A tryptophan, set in a β-strand among methionines, tyrosines and arginines, was the most distinctive residue of the site examined here, on a cupin domain-containing protein from Alphaproteobacteria. The binder was a nanobody, numbered sequentially along its chain. All structures and changes in binding were computed from modelled interfaces, not measured.

Target sequence: MAELLVGPTPQCRNHGDYKSSDGELMVGTWDSTPYYRRAMAYRHYELMYLLDGGVTFIDAAGTEGTFVKEDIFLVEQGASCSWDSQVHVKKVYCIYRPA

Starting nanobody: QVQLVESGGGLVQPGGSLRLSCAASRSNLSFYDTGWYRQAPGKERESVASHDVFGDINYADSVKGRFTISRDNAKNTVYLQMNSLKPEDTAVYYCTTSGIYSPVPSWGQGTQVTVSS

Folding the sequences together gives this model.
């Protein structure tokens, strides 16, 4: 994980609100100072609801997606994308990893 | 910030067993990836075992079949059961956690394991 960071280490906070008994579903909130993370393959589905800030994702094909406050979007399991946040970001996440 | 305290290290003869514990505070471990690393004198730190937030477990080849990682969510503790210990397992063992999105792990202080006759 740390090996994918470019530049200063961010300060992140995670607050887990719910985890299903089978461990497949997690819901929580997260926030972080700005950072750039090189492409990572997502092992799970993740619905993100941005409460503040913005982030740009770049996938393996070079397609960019920029999302801002109040956007809701899904990162699909198996997606390979980078993370680029230039401001503080806060989000609600719903993570699903089917067995 | 997660706080981690390892325990259970010590001196043991070859073929013996030890169980390492890593008690966490200030955070619920079930929302984190957890793992064990070790560092022997003059060697680089290496991953020994990992237990991610989804329940996937991985081991270094050198310990497969001998070491078992487990987690007790009620006690907020991760364990490393080490069986059939060899002199090559002598090292300081560290437990780690990382957040779901945090690129920087938290580390415990380490616990010494020495395997010698």
């Amino acid at each position: 994980m740390a090996e994918l960071l470019v530049g200063p280490t961010p300060q992140c906070r995670n607050h887990g609100d719910y985890k299903s008994s089978d461990g497949e579903l997690m819901v929580g909130t997260w926030d972080s100072t700005p950072y750039y993370r090189r492409a990572m393959a997502y092992r799970h589905y993740e619905l993100m609801y941005l409460l503040d800030g913005g982030v740009t994702f770049i996938d393996a094909a070079g397609t960019e997606g920029t999302f801002v406050k109040e956007d809701i979007f899904l990162v699909e399991q198996g997606a390979s994308c980078s993370w680029d946040s230039q401001v503080h970001v806060k989000k609600v996440y719903c993570i699903y990893r089917p067995a | 910030q997660v706080q981690l305290v390892e325990s259970g290290g010590g001196l043991v003869q070859p073929g013996g067993s030890l169980r390492l514990s890593c008690a966490a505070s200030r955070s619920n471990l079930s929302f984190y990836d957890t793992g064990w690393y070790r560092q022997a004198p003059g060697k680089e730190r290496e991953s020994v075992a990992s237990h991610d937030v989804f329940g996937d477990i991985n081991y270094a080849d050198s310990v497969k079949g001998r070491f078992t990682i487990s987690r007790d969510n009620a006690k907020n503790t991760v364990y490393l059961q080490m069986n059939s210990l060899k002199p090559e397992d002598t090292a300081v063992y560290y437990c780690t956690t990382s957040g779901i999105y945090s690129p920087v792990p938290s580390w415990g202080q380490g616990t010494q394991v020495t395997v010698s006759s």

Each step made substitutions in the nanobody and was compared with the baseline, the best design up to that point.

In step 1, V53I with F54L was predicted to be severely damaging. In CDR2, Val53 had touched target Met26 and made a backbone hydrogen bond to target Lys19, while Phe54 had rested against target Met26, His44, Ile95 and Arg97. The variant could not be placed reliably, so the effect of these conservative changes could not be traced to particular contacts.

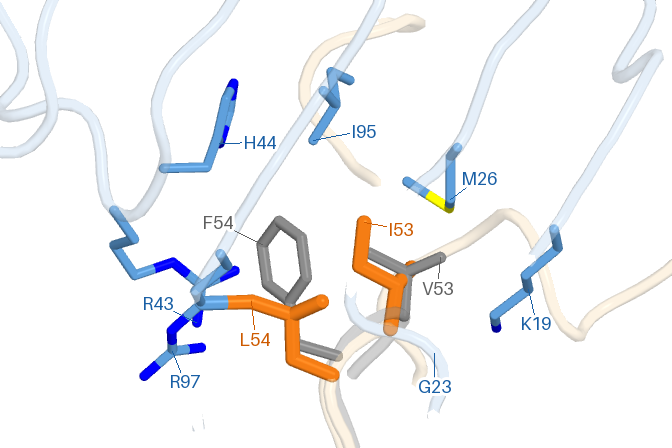
V53I and F54L near target Lys19, Met26, His44, Ile95 and Arg97, with old side chains gray, new ones orange and target residues blue. Here and below, any dashes link polar atoms that lie close in one sampled model; the text follows the consensus of the predictions, so the two can differ.

Step 2, P103E with P105I in CDR3, gave a predicted gain and became the baseline. Pro103 had lain against target Met1, Leu5, Pro10 and Cys12, with a backbone hydrogen bond to Ala2. Glu103 instead met target Cys12 and Tyr35 and hydrogen-bonded to Trp30. Ile105 reached target Met1, whereas Pro105 had lacked a stable partner. Either new interaction could have contributed.

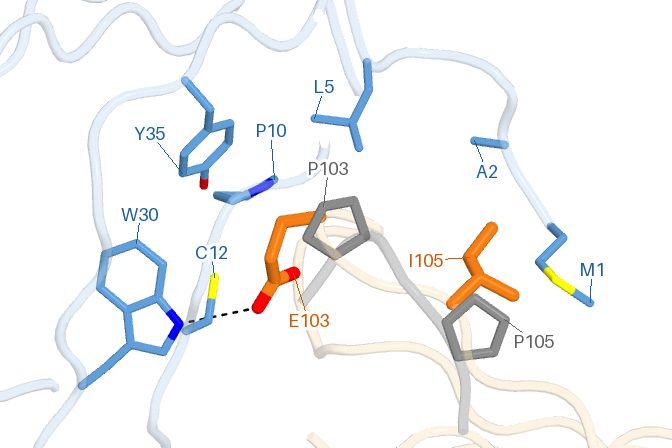
P103E and P105I with target Met1, Cys12, Trp30 and Tyr35.

S30P and I105N, in step 3, were predicted to be tolerated, and the baseline stood. In CDR1, Pro30 kept the hydrogen bond from Ser30 to target Lys19, which used the binder's backbone. Asn105 still touched target Met1, suggesting that this contact did not require a hydrophobic side chain.

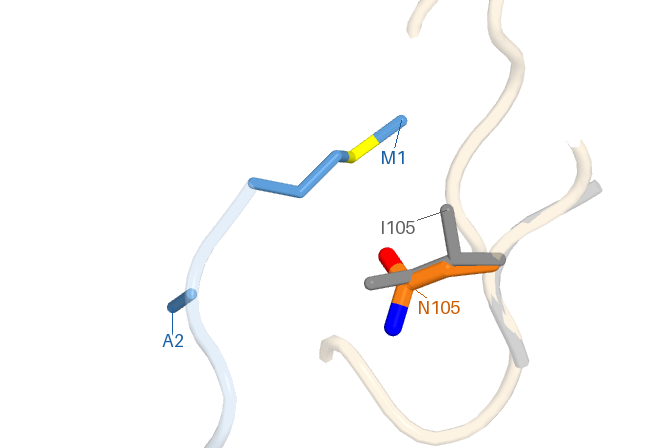
I105N beside target Met1 and Ala2.

Step 4 paired I100V with E103Q, for a predicted loss. In CDR3, Val100 stayed against target Ile95 but lacked the backbone hydrogen bond from Ile100 to target Arg43. Gln103 touched only target Pro10, giving up Cys12, Tyr35 and the bond to Trp30. Binder Tyr101 also left target Met40 and Tyr42, so the loop appeared less well seated.

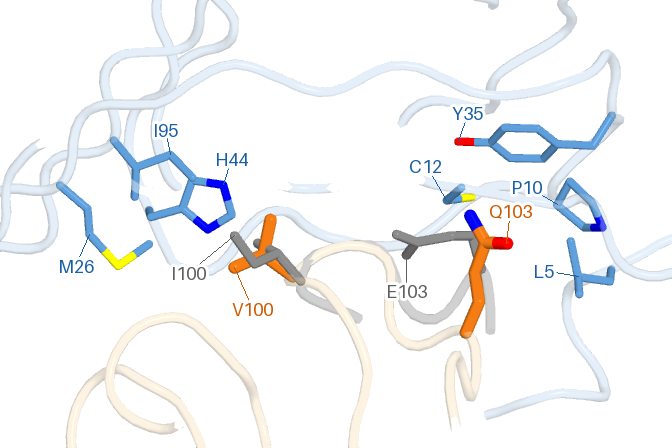
I100V and E103Q with target Pro10, Cys12, Tyr35 and Ile95.

A large predicted loss followed F54L with I105V in step 5. No dependable pose remained to show what became of the contacts of Phe54, or of Ile105 with target Met1. Because F54L was shared with step 1, it was the likelier cause. Leucine may not reproduce the flat face that a ring offers to the target's methionine, histidine and arginine.

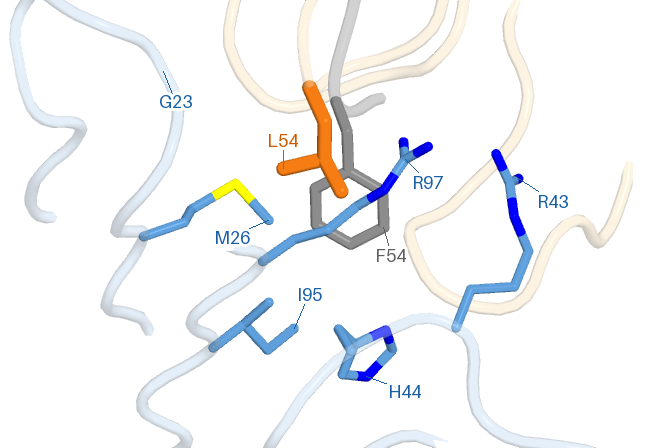
F54L among target Met26, Arg43, His44, Ile95 and Arg97.

In step 6, Y101H with E103P was predicted to be tolerated, without displacing the baseline. His101 retained the contacts of Tyr101 with target Trp30, Glu46 and Lys91, but exchanged Met40 and Tyr42 for Tyr93, Ile95 and a backbone hydrogen bond to Tyr35. Pro103 traded target Cys12 and the Trp30 bond for Leu5 and Pro10. These exchanges may have balanced out.

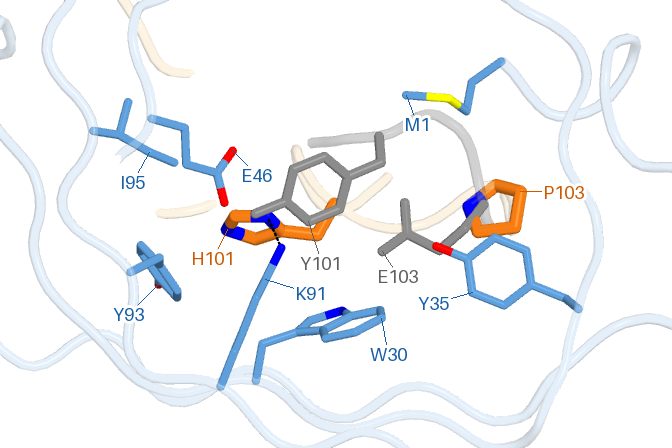
Y101H and E103P with target Trp30, Tyr35, Glu46, Lys91 and Tyr93.

Step 7 combined D52Y and S102A and was predicted to be strongly damaging. Tyr52 in CDR2 lay against target Arg43 but could not replace the salt bridge of Asp52, and binder residues 54 and 100 lost their contacts with that arginine. Ser102 had only grazed the target, and Ala102 touched its Met1. The weakened hold on Arg43 was a plausible, though unisolated, cause.

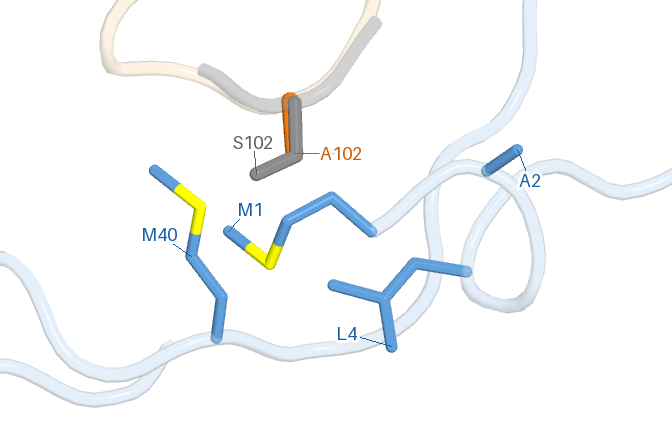
S102A near target Met1, Ala2 and Met40.

F54K with V104L, in step 8, produced a predicted loss. Lys54 left the target's hydrophobic Met26 and Ile95 for Gly23, Glu24 and the backbone of Pro98, while staying near Arg97. In CDR3, Leu104 touched target Leu5, Pro10 and Tyr35, where Val104 had touched Pro10 and Cys12. The pose shifted and salt bridges changed partners, again consistent with a need for the ring at 54.

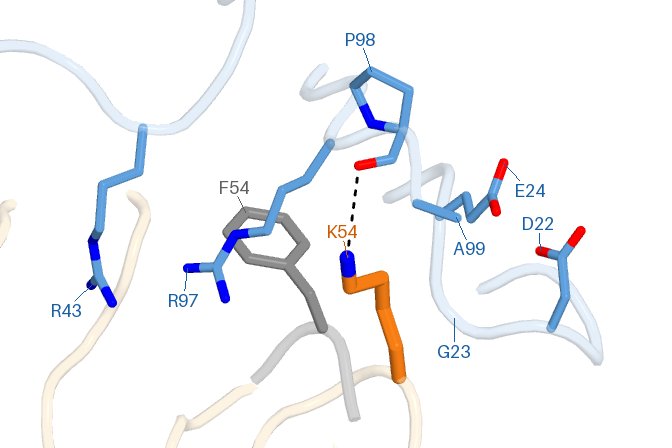
F54K with target Gly23, Glu24, Arg97 and Pro98.

Step 9, I100V with E103P, was predicted to be advantageous and was carried forward. Val100 kept target Ile95 but not the Arg43 bond, and Pro103 gave up Trp30 to cover target Leu5, Pro10, Cys12 and Tyr35. The pose shifted, bringing binder Tyr32 onto target Asn14 and framework Tyr37 onto target Ala2, while two salt bridges to Arg43 were lost. Comparison with step 4 showed that, alongside Val100, proline was preferred to glutamine at 103, probably because its ring suited this largely nonpolar patch.

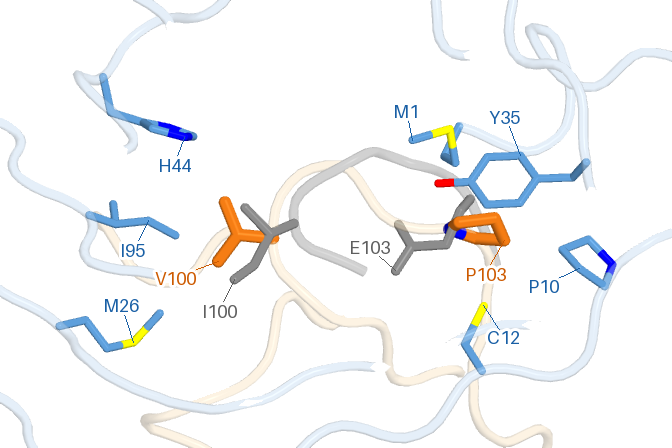
I100V and E103P with target Pro10, Cys12, Tyr35 and Ile95.

In step 10, F31I with S102T was predicted to be damaging. Phe31 in CDR1 had spread over target Gly16, Tyr18, Lys19 and Met26, with a backbone hydrogen bond to Asn14, whereas Ile31 only brushed Gly16 and Met26. Thr102 remained against target Trp30 but lacked the hydrogen bond that Ser102 made in the new pose. Both positions therefore lost interactions.

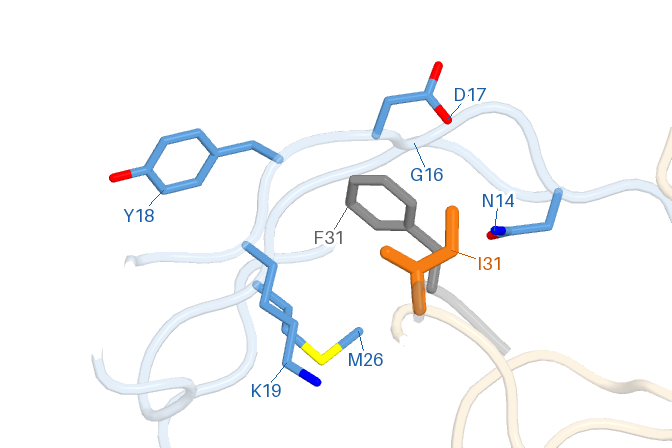
F31I beside target Asn14, Gly16, Tyr18, Lys19 and Met26.

Y101H and I105L brought a predicted loss in step 11. Tyr101 had by then lain on target Met40, Tyr42 and His44, hydrogen-bonded to the Arg43 backbone; His101 moved to Trp30 and Tyr93. Leu105 made no lasting contact, whereas Ile105 had covered target Cys12, Arg13 and Asn14. Isoleucine's branching near the backbone may have suited that strand better.

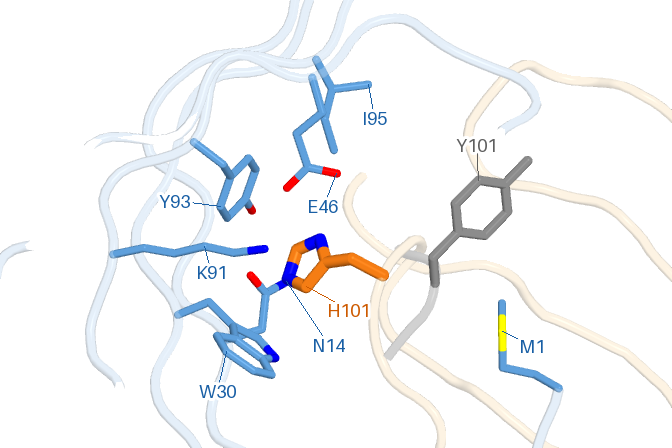
Y101H with target Trp30, Glu46, Lys91 and Tyr93.

Step 12 introduced S30F and S102W, with a large predicted loss. Phe30 kept the backbone bond to target Lys19 and added side-chain contact. Trp102 touched target Cys12 and Trp30 but lost the serine's hydrogen bond. Binder Tyr32, Tyr37 and Tyr101 each lost an interaction, and framework Arg71 approached the like-charged target Lys19, suggesting that the added bulk disturbed the wider fit.

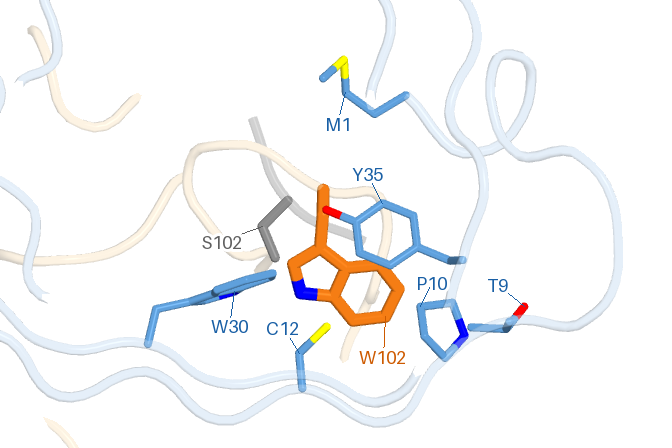
S102W near target Pro10, Cys12, Trp30 and Tyr35.

For F31S with Y32H, in step 13, the prediction was a loss. Ser31 preserved the backbone bond to target Asn14 but none of the phenylalanine's packing. His32 scarcely reached Asn14, which Tyr32 had both packed against and hydrogen-bonded through the target backbone. The smaller side chains apparently left this strand poorly covered.

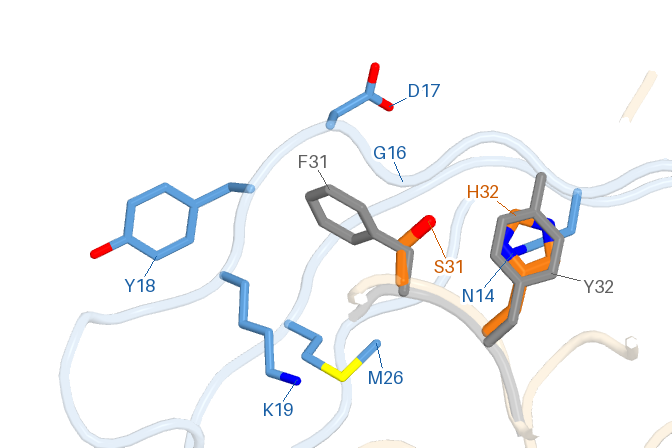
F31S and Y32H with target Asn14, Gly16, Tyr18 and Lys19.

In step 14, D56E with Y101W was predicted to be damaging. In CDR2, Glu56 formed salt bridges to target Arg43 and Arg97, where Asp56 had reached only Arg97. Trp101 lay against target Met40, Arg43 and His44, but lost Tyr42 and the bond to the Arg43 backbone. With interactions both gained and lost, the contacts did not clearly explain the result.

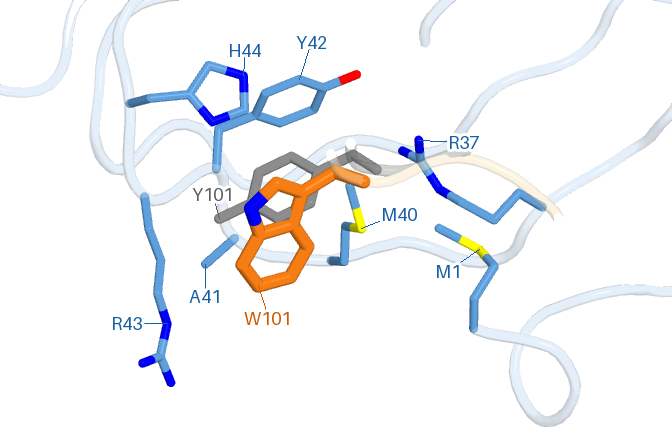
Y101W with target Met40, Tyr42, Arg43 and His44.

Step 15, V53W with P103N, resulted in a predicted loss. Trp53 kept the valine's contacts and extended to target Glu24, Ile95 and Arg97, while Asn103 abandoned the proline's patch for target Met40. The pose shifted, and binder Tyr32 lost target Asn14. Either the bulk at 53 or the missing proline could have outweighed the added packing.

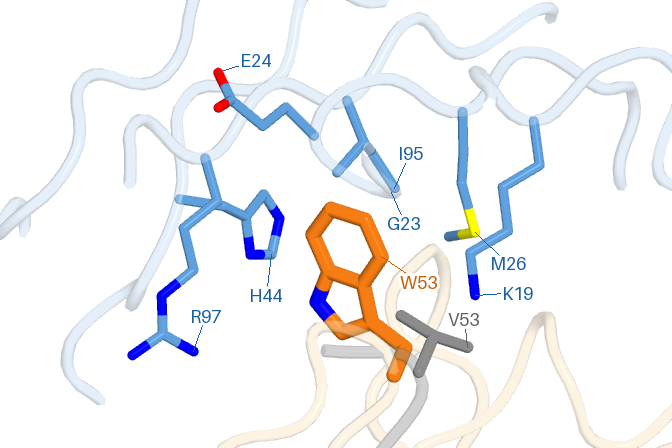
V53W with target Lys19, Glu24, Met26, Ile95 and Arg97.

F31T with P103S, in step 16, was predicted to be severely damaging. Small polar side chains replaced two rings, one on the target strand around Tyr18 and one on the patch around Pro10. The variant had no credible pose, so the simultaneous loss of both packing sites was only an inferred cause.

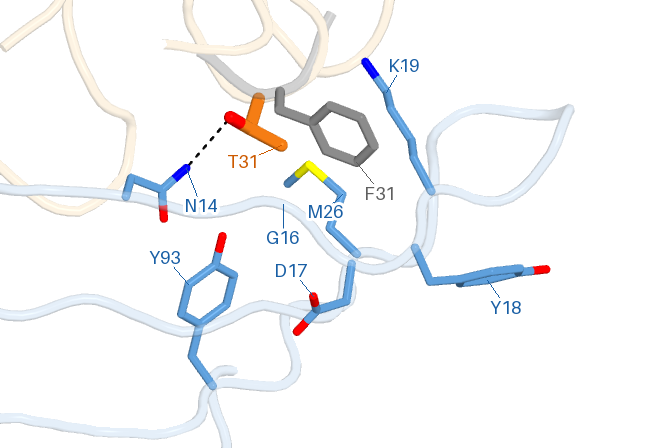
F31T near target Asn14, Gly16, Tyr18, Lys19 and Met26.

In step 17, V53A with Y101N gave a predicted gain and became the baseline. Ala53 kept both the backbone bond to target Lys19 and the Met26 contact, and binder Phe54 regained Met26 while leaving His44. Asn101 retained only target Met40 from the tyrosine's partners. The smaller residue at 53 may have made room for Phe54, but the contacts did not fully explain the gain.

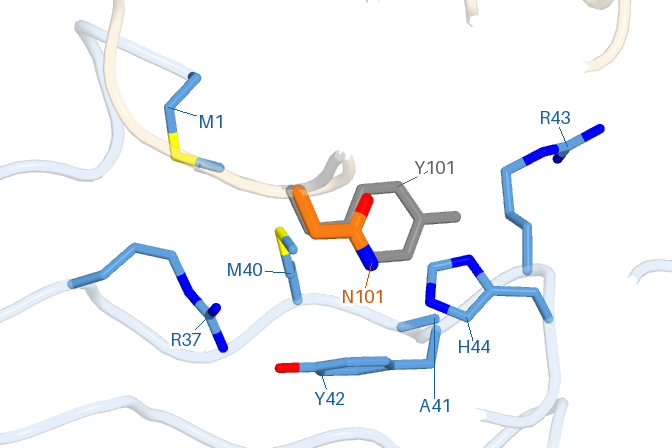
Y101N with target Met40, Tyr42, Arg43 and His44.

Step 18 combined D56F and N101H, which were predicted to be tolerated and were not retained. Phe56 stayed against target Arg43 but forfeited the salt bridges to Arg43 and Arg97, and binder Asp52 lost its bridge to Arg97. His101 added packing on target Tyr42 and His44, with hydrogen bonds to Glu46 and the backbone of Arg43 and His44. These may have offset the lost charge pairs.

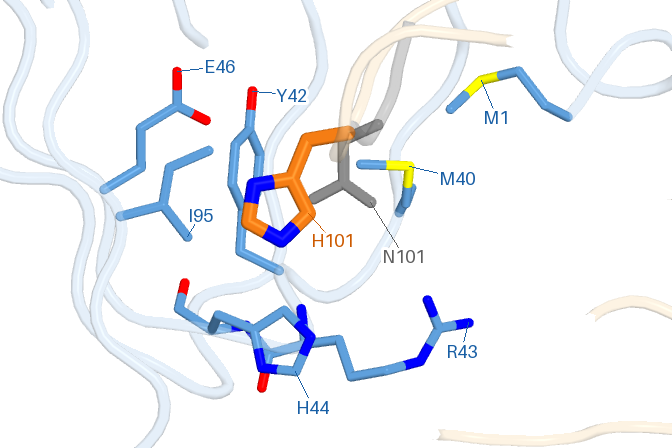
N101H with target Met40, Tyr42, Arg43, His44 and Glu46.

The best design came from step 17 and carried V53A, I100V, Y101N and P105I, with Pro103 restored. It showed a large predicted gain over the start, and its interface was modelled with confidence.

Final nanobody: QVQLVESGGGLVQPGGSLRLSCAASRSNLSFYDTGWYRQAPGKERESVASHDAFGDINYADSVKGRFTISRDNAKNTVYLQMNSLKPEDTAVYYCTTSGVNSPVISWGQGTQVTVSS

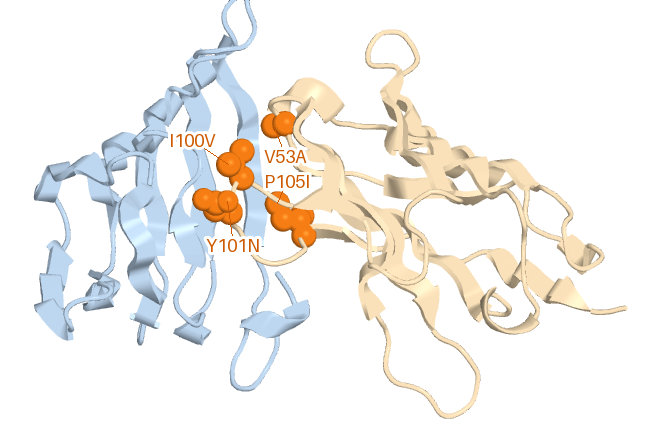
The final complex, with the target pale blue, the binder pale orange and side chains that differ from the start as orange spheres.

Overall, the predictions favored a binder with two aromatic anchors: Phe31 on the target strand from Gly16 to Lys19, and Phe54 on target Met26, Ile95 and Arg97. Every variant replacing either gave a predicted loss, although each also carried a second substitution. In CDR3, they favored Pro103 on target Leu5, Pro10, Cys12 and Tyr35, Ile105 along target Cys12 to Asn14, Val100 against target Ile95, and a small hydrogen-bonding Ser102 at target Trp30. Binder Tyr32 covered target Asn14, and Asp52 and Asp56 complemented the target's arginines, although the charge at 56 could be traded for contacts elsewhere. Positions 30 and 53 bound target Lys19 through their backbones and needed no large side chain, nor did position 101. The predictions argued against aliphatic or polar replacements for the two phenylalanines, small polar residues at 103, tyrosine in place of Asp52, and tryptophan at 53, 101 or 102.